# Side-chain replacements in a minibinder against the tyrosine recombinase XerC

Target, XerC from Coriobacteriaceae: MAPSSLQSELLAQIDDFIVFISCVEGLSPETVRAYGQHLEAYADWCESHAVDGLDPSSRDLRSYLAEFRRDGRASTTVAAHLSALRSFFRWLEYSGHRAGAVPLATVAPKQRRELPHVLTAEELAALFDAPDLSCPVGLRDAAMLELFIATGARISELSRIELGDVCVAERQVRLLGKGSKERIVPLYARAIEVYERYLENGRPILLRPPALGGDACRAVFVSDRGRAMNSDALRYRFDVLIRRAGISSDITPHAMRHTFATELLGGGADLRSVQELLGHASLSTTQIYTHLTPDRLKSAVARAHPRG

Starting binder, 63 residues: SRLEELRDDLMTPALPYAVLTIRLEYGGTGEEGRRDLISVLAMSARAAQEAARELARYVEENS

The site is mostly helical. The binder's first helix sets Leu15 and Val19 into a hydrophobic patch that includes target Leu124, Phe128, Ile149 and Phe260, while Leu10, Met11 and Ala14 gather around target Ala261. Salt bridges join binder Asp8 to target Arg154 and Arg257, and binder Arg23 to target Glu146. The second helix crosses the target's Pro186 and Tyr188.

All structures and outcomes here come from computation rather than measurement. Each trial is compared with the template, the best design up to that point.

## Trial 1: Arg7Trp

With Arg7Trp, predicted binding rises sharply. Arg7, early in the first helix, has no stable partner, whereas the tryptophan lies against target His258, Ala261 and Leu265. The indole probably buries a largely nonpolar surface that suits a flexible cation poorly. The binder shifts, and its Ala42 and Gln49 leave target Leu278 and Leu271, respectively. This variant becomes the template.

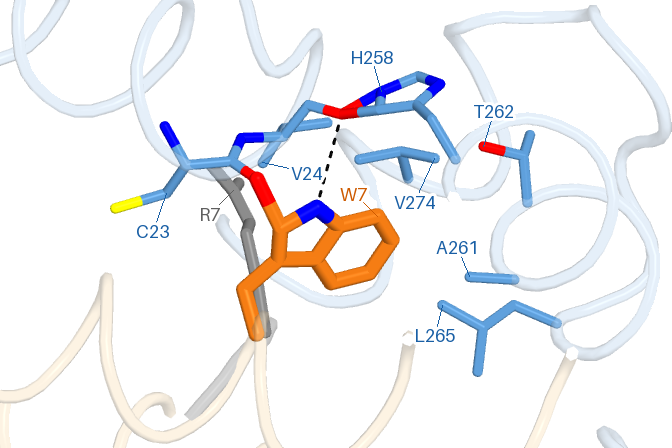
Arg7Trp, with the old side chain in gray, the new one in orange, and target residues including His258, Ala261 and Leu265 in blue. These views use one predicted model apiece and draw its polar contacts as dashes; the text goes by what most predictions agree on, which may be fewer bonds.

## Trial 2: Glu60Tyr

Under Glu60Tyr, interaction with the target is predicted to be strongly disfavoured. Glu60, near the end of the second helix, makes no lasting target contact, yet the variant cannot be placed reliably. The contacts do not explain the loss, and Glu60 stays.

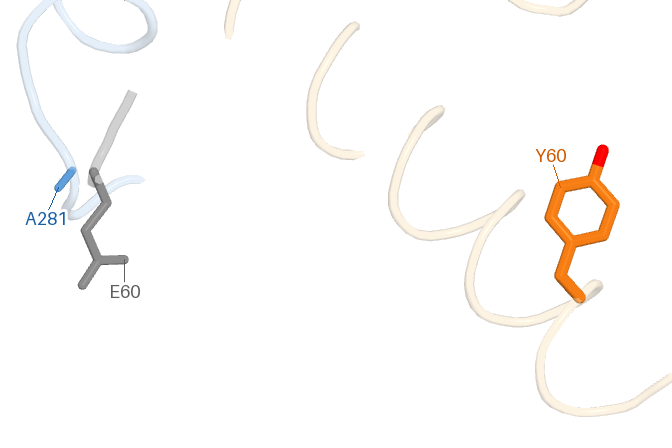
Glu60Tyr superposed on the template complex, with target Ala281.

## Trial 3: Arg23Tyr

When Arg23Tyr is introduced, the modelled complex is much weaker. In the first helix, Arg23 rests on target Phe128, forms a salt bridge with Glu146 and hydrogen-bonds to Tyr188. Tyrosine keeps only the Phe128 contact, and the binder moves. A neutral ring apparently cannot make up for the lost polar interactions, so Arg23 is retained.

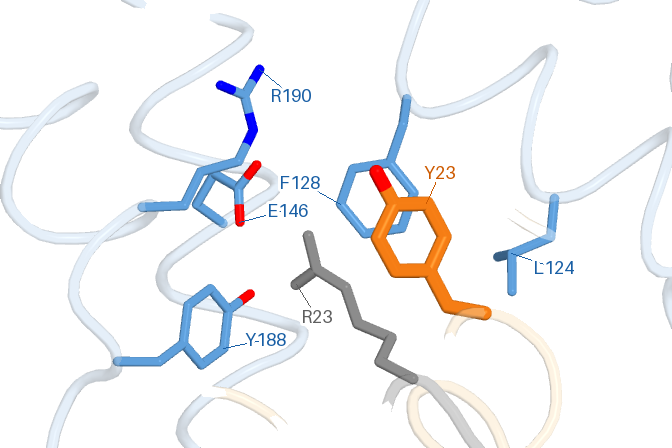
Arg23Tyr with target Phe128, Glu146 and Tyr188.

## Trial 4: Ser1Asn

For Ser1Asn, the prediction is binding essentially unchanged from the template. The binder settles differently, but neither polar side chain engages the target persistently from the N-terminal loop. The replacement is not carried forward.

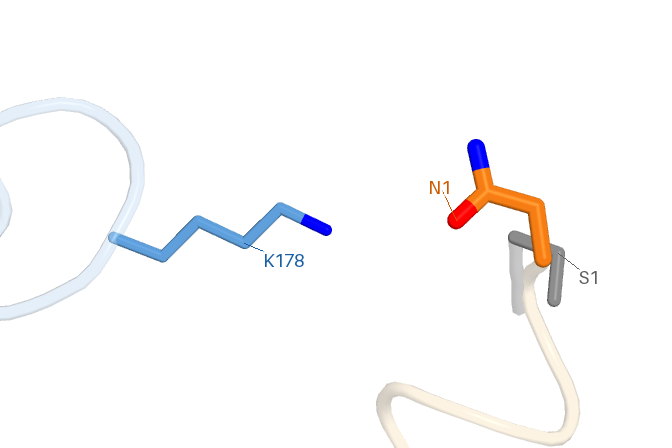
Ser1Asn with target Lys178.

## Trial 5: Leu37Thr + Arg46Tyr

If the binder carries Leu37Thr + Arg46Tyr, it is expected to bind far less strongly. Both positions lie in the second helix, where Leu37 leans on target Tyr188 and Arg46 has no regular partner. The variant yields no dependable complex. A shorter, more polar threonine may cover Tyr188 poorly, but the two effects cannot be separated. The template stands.

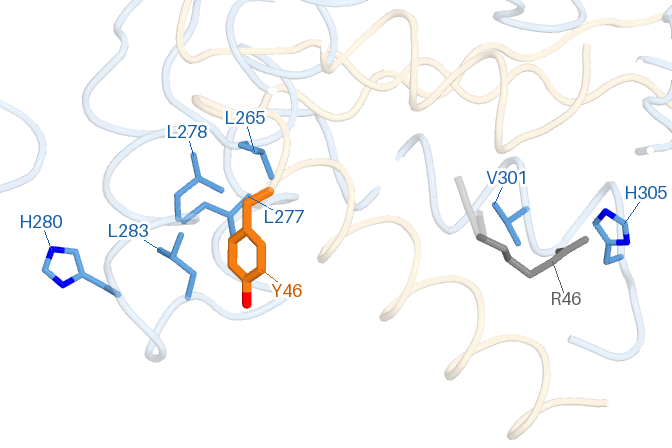
Arg46Tyr superposed on the template complex, with target Leu277, Leu278 and His280.

## Trial 6: Leu24Thr

With Leu24Thr, predicted binding drops steeply. Leu24, late in the first helix, has no consistent target contact, and the variant's placement is uncertain, so the interface offers no explanation. A β-branched threonine might destabilise the helix or its packing within the binder. Leu24 is kept.

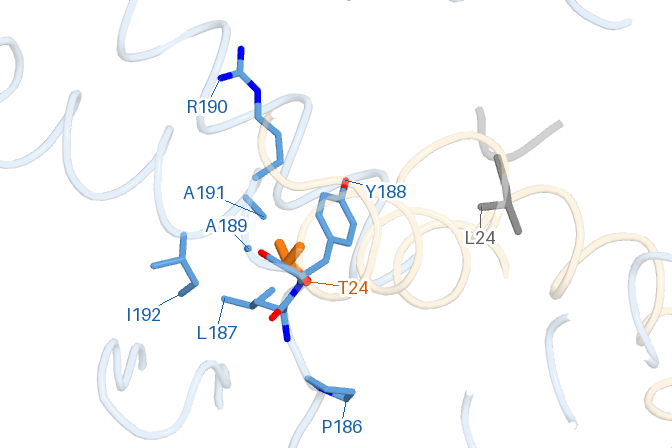
Leu24Thr superposed on the template complex, with target Tyr188, Ala189 and Arg190.

## Trial 7: Ile22Trp + Leu41Phe

Under Ile22Trp + Leu41Phe, the computed interaction is heavily disfavoured. Ile22 in the first helix meets target Ala121 and Leu124, and tryptophan adds Ala125 and Phe128. Leu41 in the second helix grazes target Leu297, while phenylalanine finds no stable partner. The binder shifts, bringing its Ala45 against target Tyr289. The added bulk may disturb the overall fit despite the new contacts, though neither replacement is tested alone. Both are dropped.

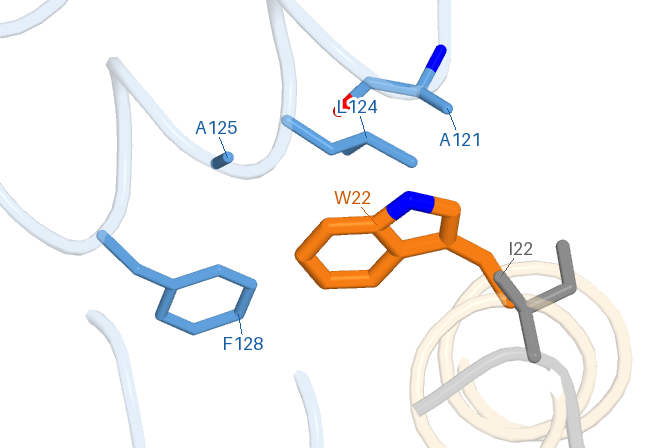
Ile22Trp with target Ala121, Leu124, Ala125 and Phe128.

## Trial 8: Leu20Phe + Glu60Trp

When Leu20Phe + Glu60Trp is introduced, the predicted complex is far weaker. Leu20 in the first helix contacts target Tyr188, Glu60 has no lasting partner, and the variant has no well-defined binding mode. Given the result of Glu60Tyr, an aromatic at position 60 might be enough to cause the loss, but crowding by Phe20 is also possible. The template is unchanged.

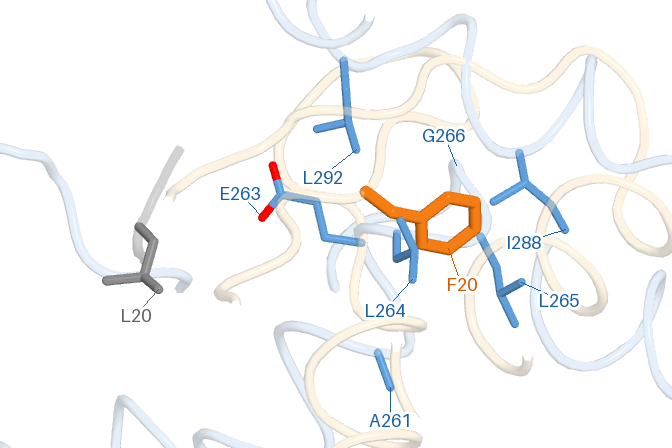
Leu20Phe superposed on the template complex, with target Leu264, Ile288 and Leu292.

## Trial 9: Val40His

For Val40His, the prediction is improved binding relative to the template. Val40 in the second helix sits against target Pro186 and Tyr188. Histidine contacts Ala150 and Tyr188 and hydrogen-bonds to the Ala150 backbone, which valine's side chain cannot do. That bond plausibly accounts for the gain, even as the binder shifts and its Pro16 eases away from target Gly152. His40 joins Trp7 in the template.

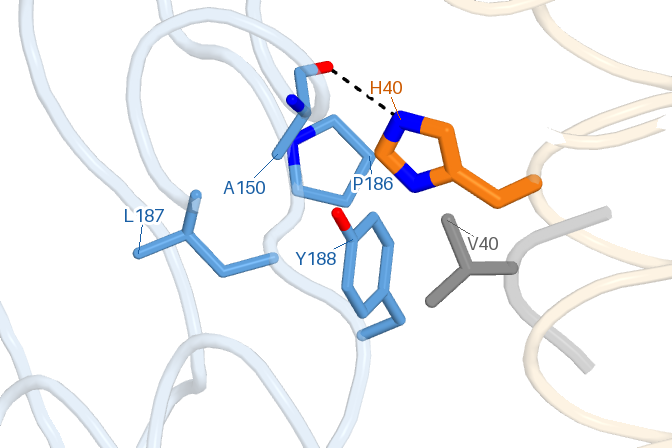
Val40His with target Ala150, Pro186 and Tyr188.

## Trial 10: Met11Tyr + Leu55Glu

If the binder carries Met11Tyr + Leu55Glu, it is expected to bind much less strongly. Met11 in the first helix fits among target His254, Arg257, His258 and Ala261, while Leu55 in the second only brushes target Leu265. No reliable arrangement emerges for the variant. A rigid ring may not fit where methionine bends, or a carboxylate may be unwelcome in leucine's place. Neither replacement is kept.

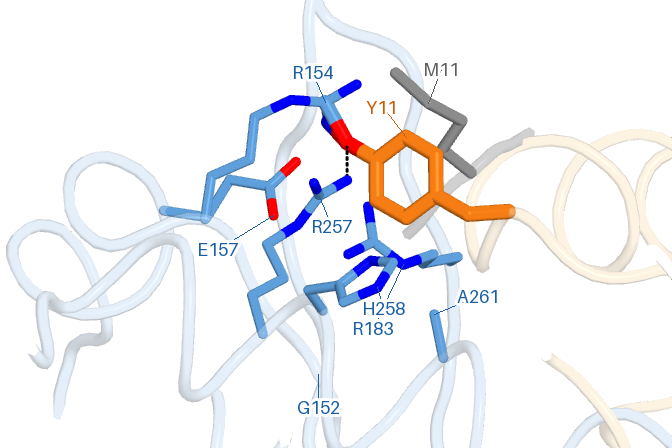
Met11Tyr with target Arg257, His258 and Ala261.

## Trial 11: Pro16Ile

With Pro16Ile, predicted binding goes down. Pro16, midway along the first helix, skims target Ile149, Ala150 and Gly152, and isoleucine presses more fully on Ala150, Thr151 and Gly152. Binder His40 gains contact with target Pro186, but Met11 loses target His254. Although proline usually disrupts helices, here it may set a local shape that suits the site. Pro16 remains.

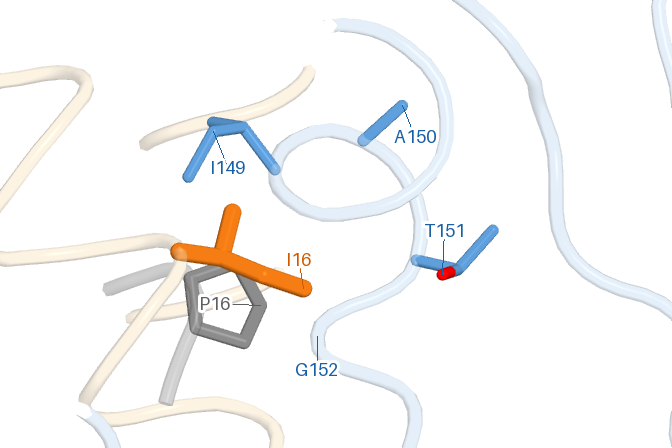
Pro16Ile with target Ala150, Thr151 and Gly152.

## Trial 12: Gln49Glu

Under Gln49Glu, the modelled interaction is largely unaffected. Gln49 in the second helix only just reaches target Gln275, and glutamate holds no contact once the binder shifts. So marginal a contact probably contributes little. The template keeps Gln49.

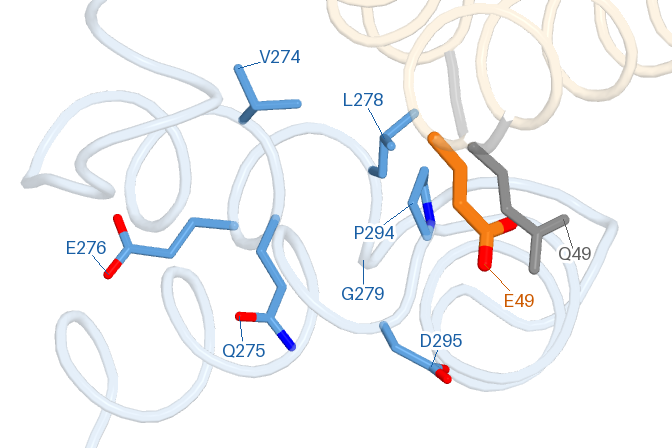
Gln49Glu with target Val274, Gln275 and Glu276.

## Trial 13: Ala14Ile

When Ala14Ile is introduced, the predicted complex is weaker. Ala14 in the first helix lies against target Phe260 and Ala261, and isoleucine also reaches Leu264. However, the binder moves, separating its Leu10 from target Ala261 and its Met11 from target His254. The larger side chain seems to act as a wedge, and Ala14 is retained.

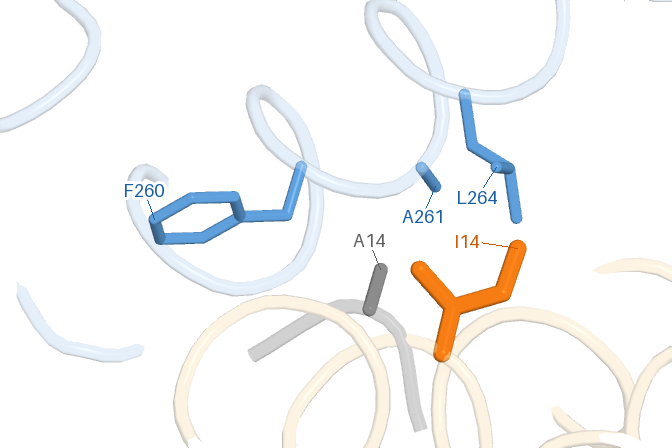
Ala14Ile with target Phe260, Ala261 and Leu264.

## Trial 14: His40Met + Gln49Tyr

For His40Met + Gln49Tyr, the prediction is weakened binding relative to the template. In the repositioned binder, Met40 touches target Ala150, Pro186 and Tyr188 but lacks histidine's bond to the Ala150 backbone. Tyr49 trades a faint contact with target Gln275 for Leu271 and Arg272. The missing hydrogen bond is a plausible cause, although Tyr49 may contribute. The template stands.

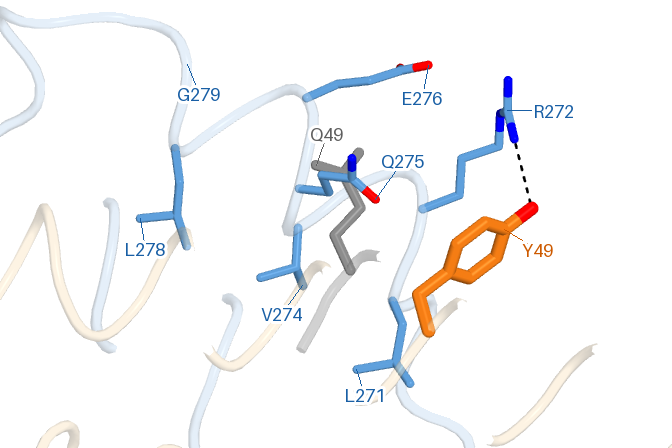
Gln49Tyr with target Leu271, Arg272 and Gln275.

## Trial 15: Leu10Asn

If the binder carries Leu10Asn, it is expected to bind far more weakly. Leu10 in the first helix covers target Ala261 and Leu265 alongside Trp7, and with asparagine the binder finds no convincing placement. A polar amide is probably a poor match for this nonpolar surface. Leu10 stays.

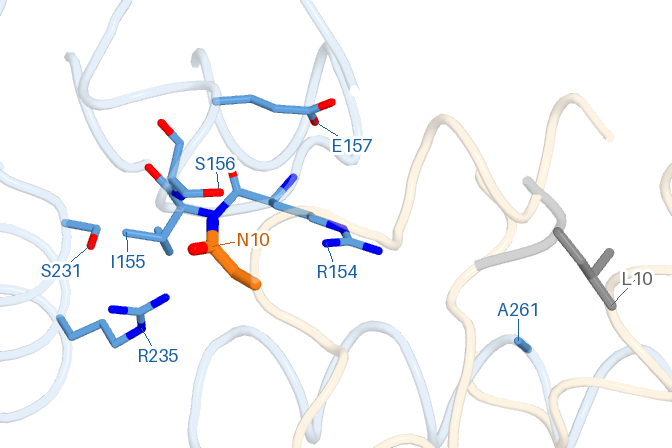
Leu10Asn superposed on the template complex, with target Arg154, Glu157 and Ala261.

## Trial 16: Tyr17Phe

With Tyr17Phe, predicted binding stays about level. Either ring at this first-helix position meets target Leu264, and phenylalanine adds Val274. A shift also brings binder Leu41, Arg46 and Gln49 against target Leu278, Gln275 and Leu271, respectively. The hydroxyl appears dispensable, yet the extra contacts bring no clear benefit, and the template keeps Tyr17.

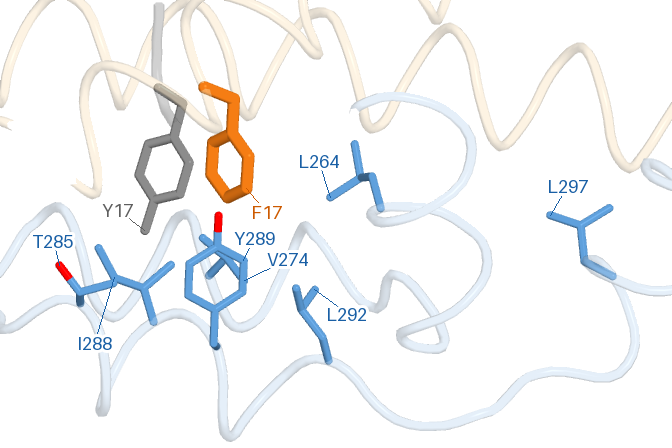
Tyr17Phe with target Leu264, Val274 and Leu292.

## Trial 17: Ile22Arg + Gly33Glu

Under Ile22Arg + Gly33Glu, interaction with the target is predicted to be favoured. Arg22 preserves isoleucine's contacts with target Ala121 and Leu124, reaches Phe260, hydrogen-bonds to the Leu119 backbone and forms a salt bridge with Glu263. In the second helix, where Gly33 has no stable partner, glutamate lies along target Arg190 and pairs with its charge. The binder shifts, its Tyr26 gaining target Glu122 and Ala125 and its Ala14 losing Phe260. Charge complementarity probably helps, though each replacement's share is unknown. Both enter the template.

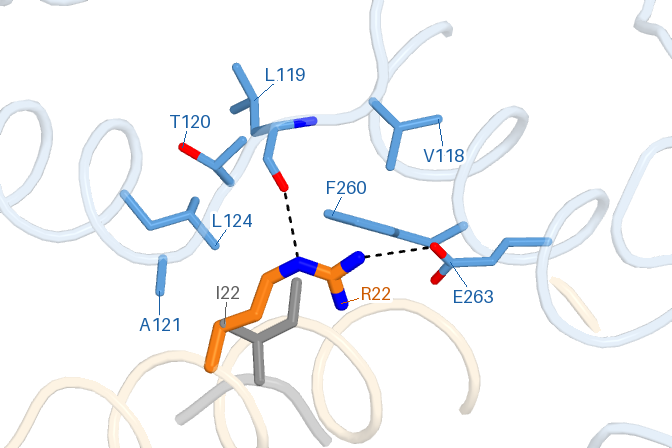
Ile22Arg with target Leu119, Leu124, Phe260 and Glu263.

## Arg7Trp + Ile22Arg + Gly33Glu + Val40His

The best design overall: SRLEELWDDLMTPALPYAVLTRRLEYGGTGEEERRDLISHLAMSARAAQEAARELARYVEENS

With these four replacements, the binder has a confidently modelled interface and is predicted to bind far better than the starting design.

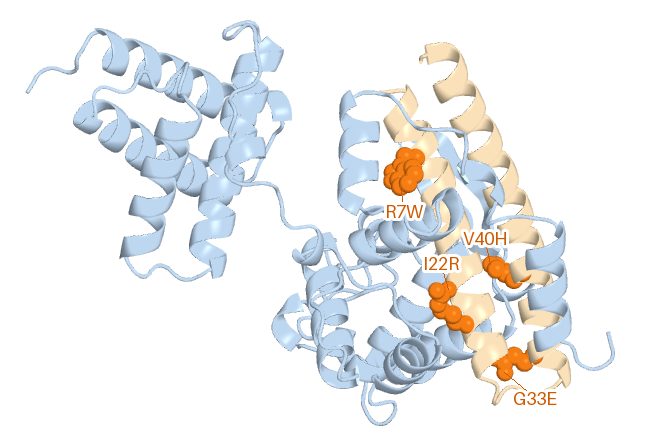
The whole final complex, with the target in pale blue, the binder in pale orange and the side chains that differ from the start as orange spheres.

The predictions favour a hydrophobic face on the first helix. Binder Trp7 and Leu10 cover target Ala261 and Leu265, with a flexible Met11 beside them. Ala14 and Pro16 are each preferred to isoleucine, and position 17 accepts tyrosine or phenylalanine. Binder Leu15 and Val19 occupy the patch around target Ile149 and Phe260, and Asp8 pairs with target Arg154 and Arg257, although no trial varies these three.

Around that core, the predictions favour polar side chains with specific partners: Arg23 for target Glu146, His40 for the target Ala150 backbone and, tested only together, Arg22 and Glu33 for target Glu263 and Arg190. Binder positions 1 and 49 tolerate the conservative replacements tried.

The predictions argue against asparagine at binder position 10, tyrosine at 23, and the tested pairs that put an aromatic ring at 11, 20, 22, 41, 46 or 49. Threonine at 24 and tyrosine at 60 also fare badly, although the residues they replace have no lasting target contact. On this surface, added bulk seems useful mainly where it covers available nonpolar surface or reaches a polar partner without prying its neighbours off the target.